A phenylalanine sits in the middle of a strand on our target, a biotin attachment protein from Planctomycetia, with a threonine on one side and an aspartate on the other. We approach that strand with a nanobody. Every structure and outcome you will hear about is a model's prediction, plausible but never checked by measurement.

Here is the target: MSRFVATGPVMRLEAIILPELGADPATPIVVSHWYVGRGGHVWEGEQLVEISAGPLTFDVSAPATGRLVEIRGREDDPVKPGEILGYVAPAEGGVAGRGDVTRRR

And here is the starting nanobody: EVQLVESGGGLVQPGGSLRLSCAASGYTVSDESNGWYRQAPGKGREFVAAIDPDGDTDYADSVKGRFTISRDNSKNTVYLQMNSLRAEDTAVYYCAAIFNIGIIAKYWGQGTQVTVSS

Predicted complex (target, then binder):
């Protein structure tokens, strides 16, 4: 019996990937802040984590609607483009009846 | 190169008013969204107000009815009019240019201190 990620019912995880930012390669890139905690529900396109590079910050968005099941980059951790910042486990279901949470920030 | 220079902060009594200015260069303020954020000591930076290219505005609940974001396109400047100030409005206020380049990117100013105290 496995004690790691289950392989029972098919579970697809969607990686939260730091995209290429176009920033100066010499500028350190770090995780600034996570807007949603581990286990939180997220909507596709919802801003999940702020990444900073000098005077710039970038919001990396949820790749799918579901639950944020893993966070790999903690605040102030250095990160690089292409790096996986975490995972979303996609949900089957409908909206919980809350308002639109993906609007401006 | 983008630059944002905030000004207009200071010490003010409760109930007073201040107008913050954010002089922008390196982009046209009417082509992008612009926002004001604030950070109190020991706390995270929080959203205050934004204005998009169409002129639509949005506000944090805590400031609705007291704060007004605006812009003057001829001066390439964004403003935050703050009325009915309270002690809990004490913070460093940051202007941000908000770009959508496939990903949301924010360019931050250096900030201006607002202190509301007797």

We number straight along each chain, without an antibody numbering scheme. The phenylalanine is the target's F58, between T57 and D59. The nanobody lays CDR3 along this strand, with backbone hydrogen bonds from its I104, K106 and framework W108. Its Y37 holds R105 in the target's arginine-rich tail.

Mutations are always in the binder. Each candidate is compared with the parent, the best design so far.

We begin with I103L+A105E, both in CDR3. I103 packs against the target's P19, F58 and D59, and A105 against F58. The model says binding weakens sharply. Both new residues reach F58, but leucine misses P19 and D59, and the binder's Y107 leaves target P55. Isoleucine's shape may matter, or glutamate may be unwelcome near the acidic D59.

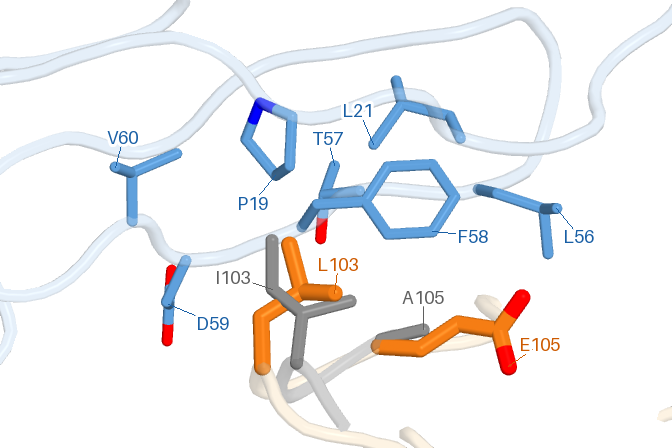
I103L+A105E near target P19, F58 and D59, with old side chains gray, new ones orange and target residues blue. Throughout, dashed lines are the polar contacts of just the one model drawn; the text goes by what most predictions agree on, which may be fewer bonds.

Next, I103V+K106Y shortens that isoleucine and replaces the lysine, which pairs with the target's T57 through the backbone and forms a salt bridge with D59. Predicted binding goes far down. The model cannot place the binder confidently, so we can only suspect the lost charge, the smaller hydrophobic group, or both.

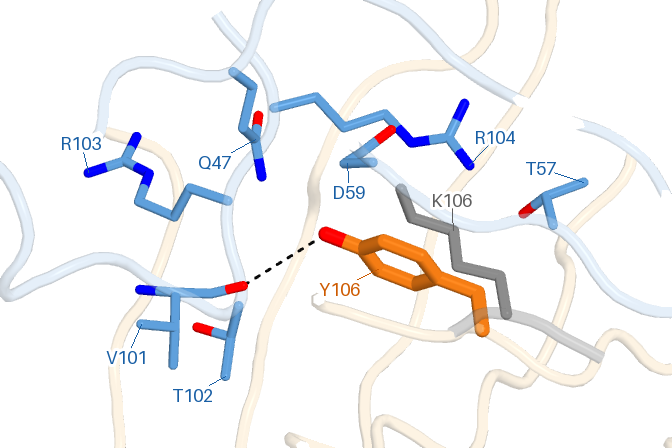
K106Y with target Q47, T57 and D59.

Now consider D52N+I104L. D52, in CDR2, has no lasting contact, while I104 shares a backbone hydrogen bond with target D59. Predicted affinity is greatly diminished. Leucine keeps the bond, and only Y107's contact with target P55 goes, which hardly explains so large a fall.

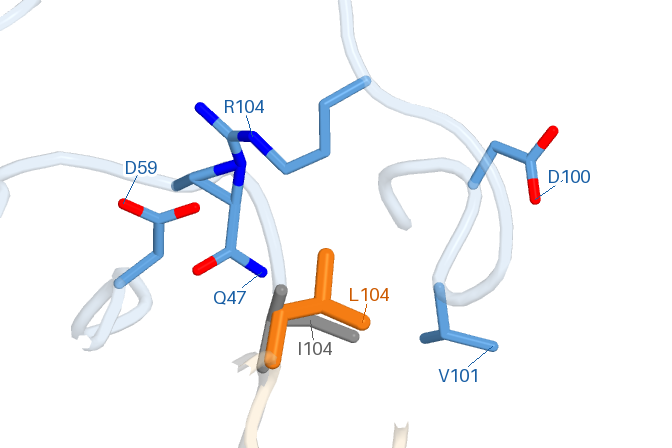
I104L beside target Q47 and D59.

T57I+D58T changes CDR2, where the binder's own T57 makes no stable contact and its D58 grazes target R104. This pair weakens modelled binding. Neither replacement settles against the target, and Y37 stops packing on target R105. Perhaps the aspartate helps position the positive tail.

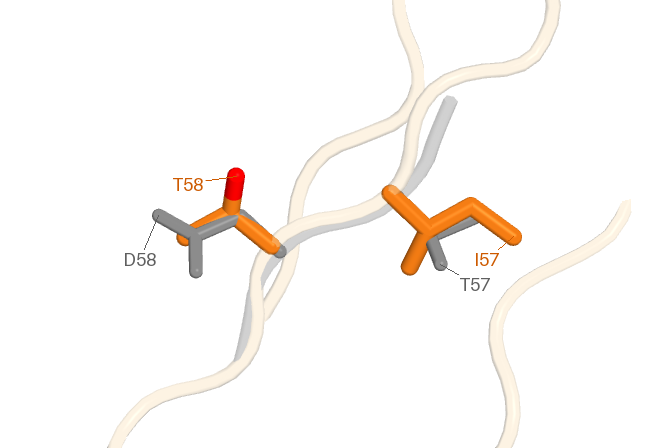
T57I+D58T, with the old binder laid onto the new pose and no target residue close enough to draw.

D56G+I103F removes a CDR2 side chain that has no regular contact and puts a ring in place of the isoleucine on target P19, F58 and D59. What this does to predicted binding is reduce it severely. Glycine finds no partner, and the ring reaches target L21 and F58 while missing P19 and D59. Extra bulk seems a poor substitute for fit.

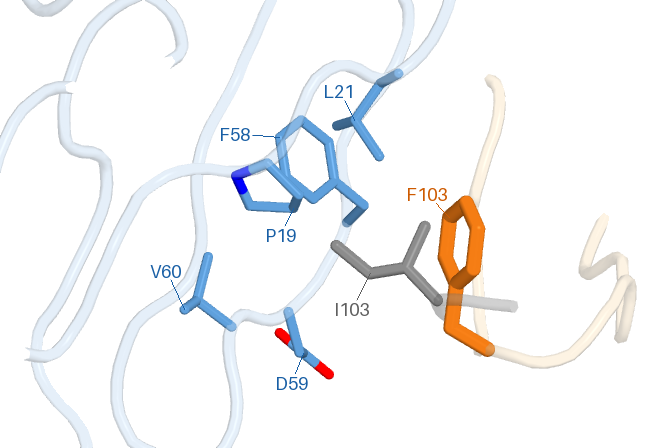
I103F among target P19, L21, F58 and D59.

D56G+D58E pairs the same glycine with a longer acid where D58 brushes target R104. The model says the interface weakens. Neither residue holds a contact, and Y37 again loses its packing on target R105, so charge alone may not be enough. The loss is milder than with D56G+I103F, which casts suspicion on that phenylalanine.

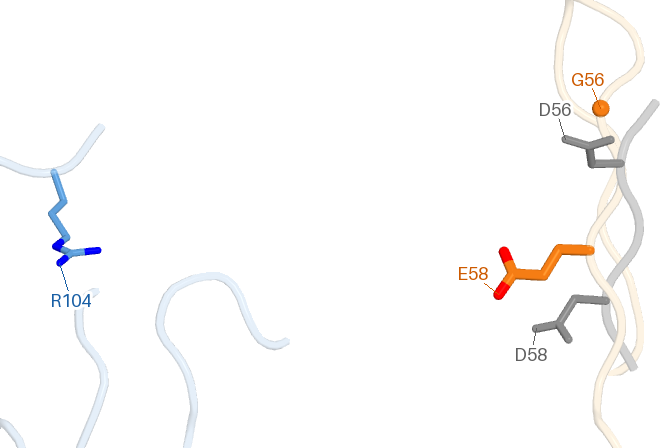
D56G+D58E with target R104.

Back in CDR3, we try I104T+Y107W. I104 bonds to the backbone of target D59, and Y107 rests on target P55 and L56. Binding is expected to go down. Threonine and tryptophan preserve all these contacts, so the cause is not visible in them.

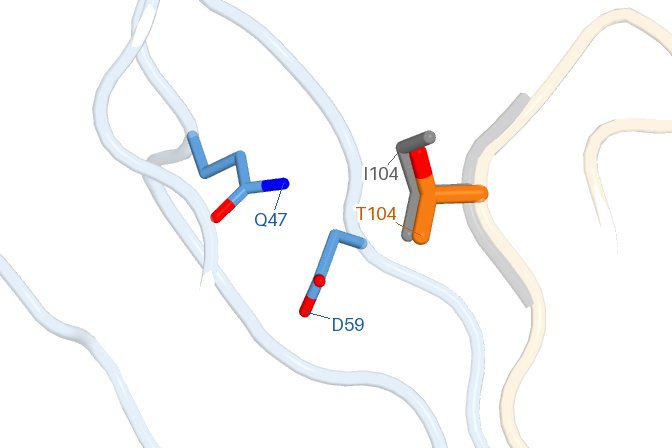
I104T beside target Q47 and D59.

I103N+I104Y replaces both isoleucines, the one packed on target P19, F58 and D59 and the one bonded to D59's backbone. Computed affinity falls far below the parent's, and no reliable pose emerges. A polar amide plausibly suits the greasy proline and phenylalanine badly, though the bulky tyrosine could share the blame.

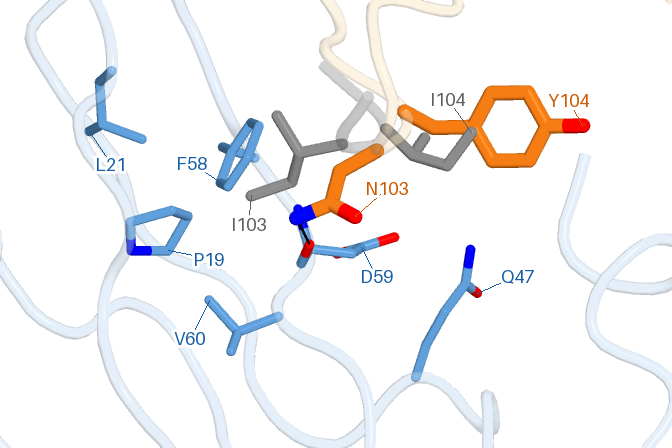
I103N+I104Y with target P19, Q47, F58 and D59.

I103L+K106L puts leucine at that same packing position and at the lysine that engages target T57 and D59. The prediction is much weaker binding, again without a trustworthy pose. Leucine cannot form a salt bridge. Both candidates that remove this charge lose their pose, although both also alter I103.

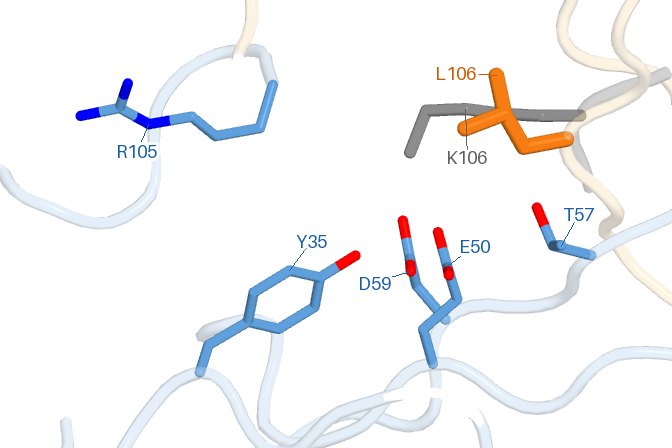
K106L, with the variant laid onto the earlier design's pose, near target E50, T57 and D59.

T57N+I103Y combines a CDR2 position lacking steady contact with another aromatic for the isoleucine on target P19, F58 and D59. Relative to the parent, modelled binding is heavily reduced. Asparagine gains nothing, and tyrosine keeps only F58. As with phenylalanine, a flat ring apparently cannot cover the patch as isoleucine does.

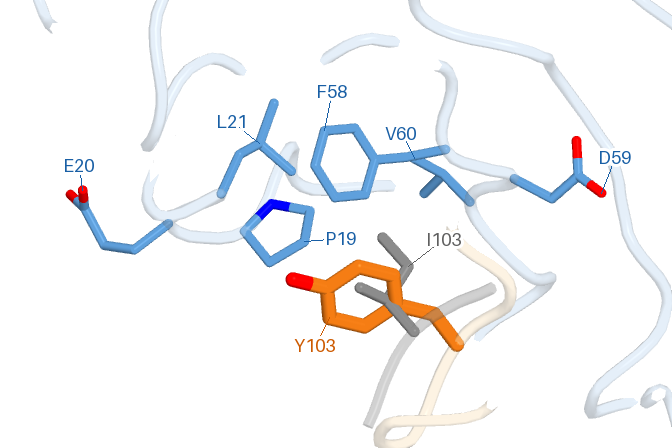
I103Y near target P19, L21, F58 and D59.

In D56L+Y107W, the aspartate has no settled partner, and the tyrosine lies on target P55 and L56. The model says the interface gets weaker. Leucine stays unengaged and tryptophan keeps both contacts, but I103 slips off target P19 and D59, and A105 off F58. The larger ring might disturb CDR3, though its earlier appearance showed no such slip.

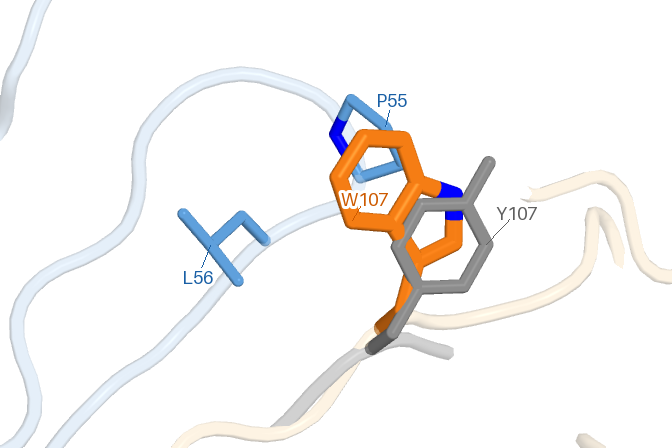
Y107W with target P55 and L56.

T57P+D58T revisits the binder's unengaged T57 and the aspartate that skims target R104. Predicted binding goes down. Neither new residue makes a steady contact, and Y37's packing on target R105 disappears. That has accompanied every D58 mutation, suggesting that this aspartate helps organize the tail.

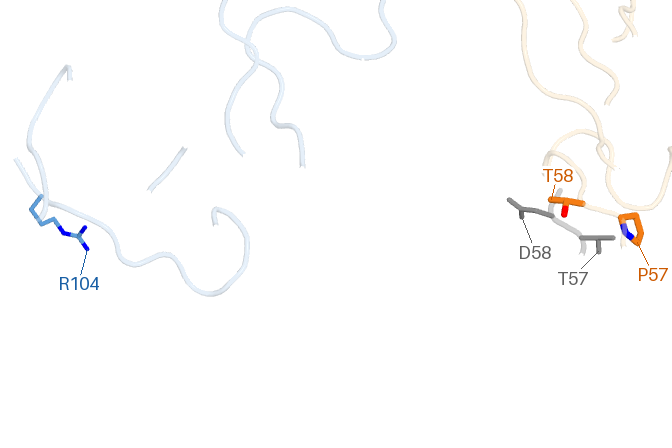
T57P+D58T with target R104.

E32Q+D56S neutralizes acids in CDR1 and CDR2, neither in regular contact with the target. Predicted affinity improves, and this becomes the parent. The new residues stay unengaged, while the binder's A50 gains packing on target R104 and Y107 leaves P55. In this model, D52 also forms a salt bridge with R104, and K106 bonds to the backbone of target R105. The benefit may come indirectly from a better-seated tail, but we cannot assign it to either mutation.

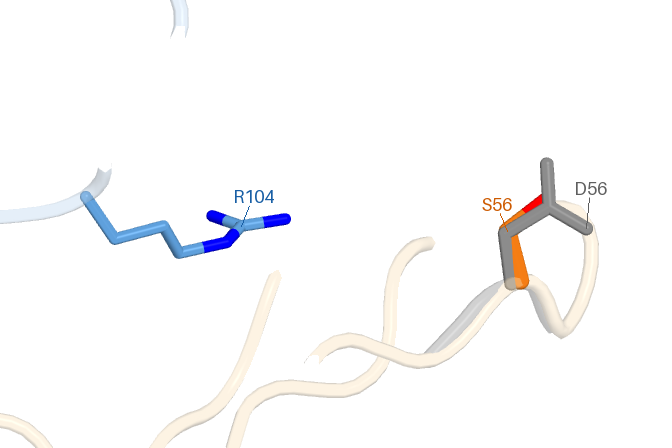
D56S with target R104.

On this parent, A105L+K106R enlarges the alanine on target F58 and swaps the lysine holding T57, D59 and R105. Binding is predicted to weaken. Leucine adds target L56, and arginine keeps T57 and D59, but the pose shifts. The R105 bond goes, A50 and D52 release target R104, and I103 leaves D59. Added bulk may trade contacts on the tail for packing on the strand.

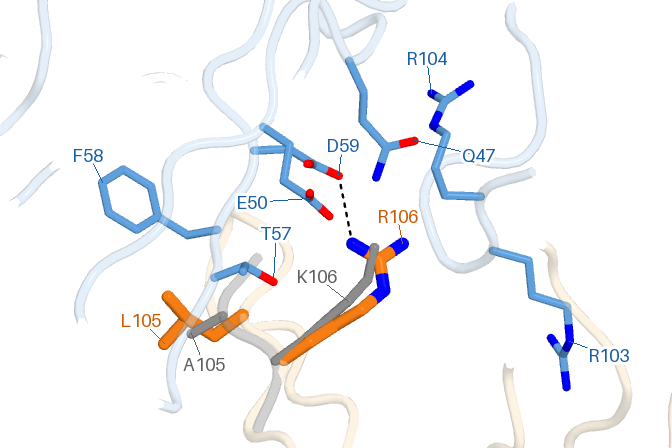
A105L+K106R with target T57, F58, D59 and R104.

S33W+I98Y installs large aromatics in CDR1 and CDR3, where both original residues only just reach target R104. This variant cuts predicted binding drastically, and the model finds no convincing pose. Crowding of the tail is one possible explanation.

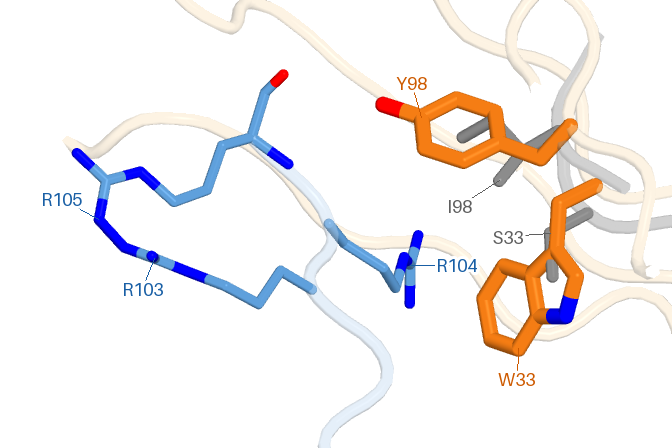
S33W+I98Y with target R103, R104 and R105.

D52S+I103L alters the aspartate now bridging to target R104 and the isoleucine on P19, F58 and D59. The model says the interface weakens greatly. Serine loses the salt bridge, and leucine keeps P19 and F58 but drops D59. Either loss could be responsible.

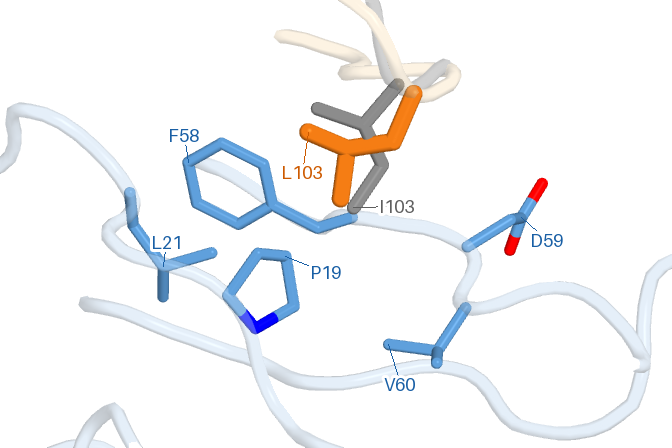
I103L among target P19, F58 and D59.

Now take S33N+K106R. The serine lightly touches target R104, and the lysine holds T57, D59 and R105. Expected binding goes down. Arginine preserves the lysine's bonds, and asparagine grazes target R103. The tail rearranges: the binder's F47 moves from R104 to R105, Y37 loses its packing on R105, and D58 packs on R104. Both arginine candidates disturb the tail, hinting that lysine fits better.

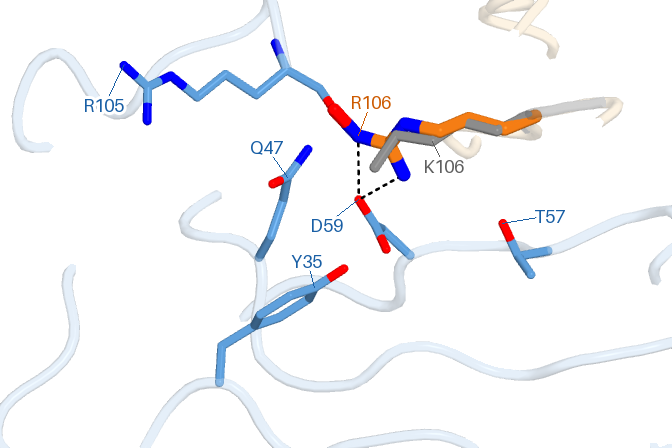
K106R with target T57, D59 and R105.

D52N+I104T changes the salt-bridge partner of target R104 and the residue bonded to D59's backbone. Predicted affinity is sharply diminished. The backbone bond survives, but the salt bridge goes, as does A50's packing on R104. I104T cost less in its earlier pairing, and every D52 replacement accompanies a large loss, so this charge may matter even without a steady bridge.

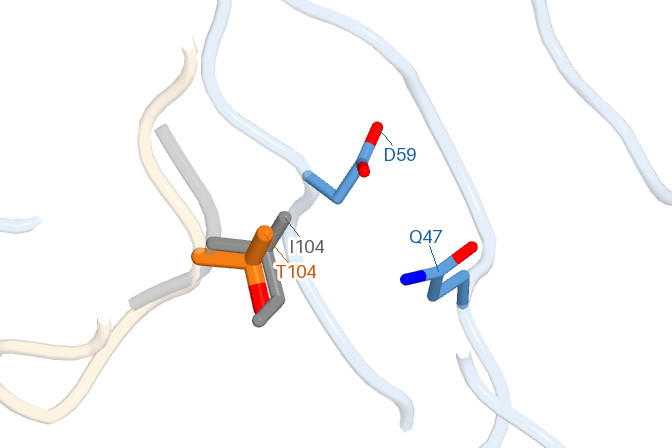
I104T beside target Q47 and D59.

S56D+A105K restores the CDR2 aspartate where serine has no firm contact, and lengthens the alanine on target F58. Modelled binding strengthens, and this becomes the parent. D56 remains unengaged, lysine packs on F58, and I104 gains packing on target D59. Lysine's flexible hydrocarbon stem may lie along the ring, with its charge better suited than glutamate's to the nearby D59. That is an inference, since K105 shows no salt bridge and arrives with a second mutation.

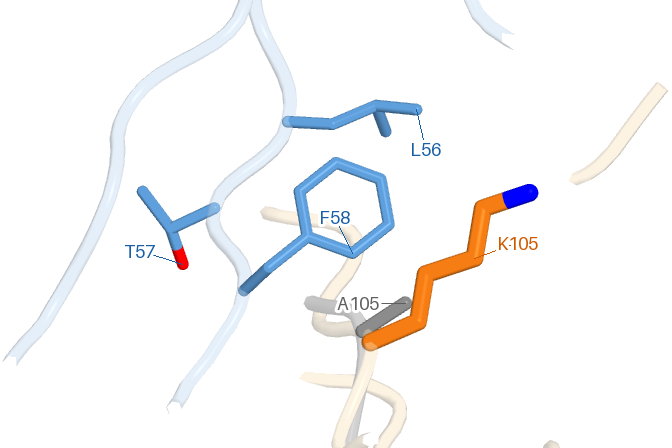
A105K with target L56, T57 and F58.

That candidate is the best overall, with far stronger predicted binding than the start. With D56 restored, it differs only by E32Q+A105K. Its interface is confidently modelled, and the salt bridge to target R104 now comes from the binder's D58.

Here is its sequence: EVQLVESGGGLVQPGGSLRLSCAASGYTVSDQSNGWYRQAPGKGREFVAAIDPDGDTDYADSVKGRFTISRDNSKNTVYLQMNSLRAEDTAVYYCAAIFNIGIIKKYWGQGTQVTVSS

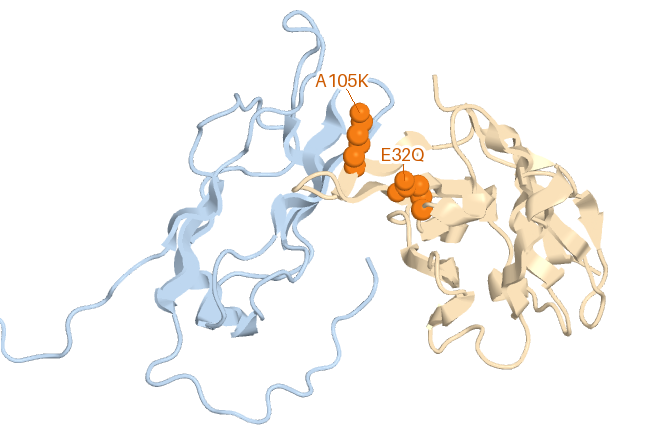
The whole final complex, with the target pale blue, the binder pale orange and side chains that differ from the start as orange spheres.

So what does this target want? Along its strand, the predictions favor a CDR3 that pairs through the backbone at binder positions 104 and 106. They favor isoleucine at 103 for the target's P19, F58 and D59, isoleucine at 104 against D59, lysine at 105 on F58, and lysine at 106 for the salt bridge to D59. The binder's Y107 covers target L56, and W108 holds T57.

For the target's tail, they favor the binder's Y37 on R105, F47 and a small A50 against R104, and aspartates at 52 and 58. Neutral glutamine at 32 belongs to the best design, though it makes no steady contact.

They argue against replacing I103, even with a close relative, against changing K106 or those aspartates, and against bulkier aromatics at 33, 98 or 107. Because the mutations came in pairs, these preferences rest on patterns across candidates. The broadest is that the predictions favor holding the strand and the arginine tail together.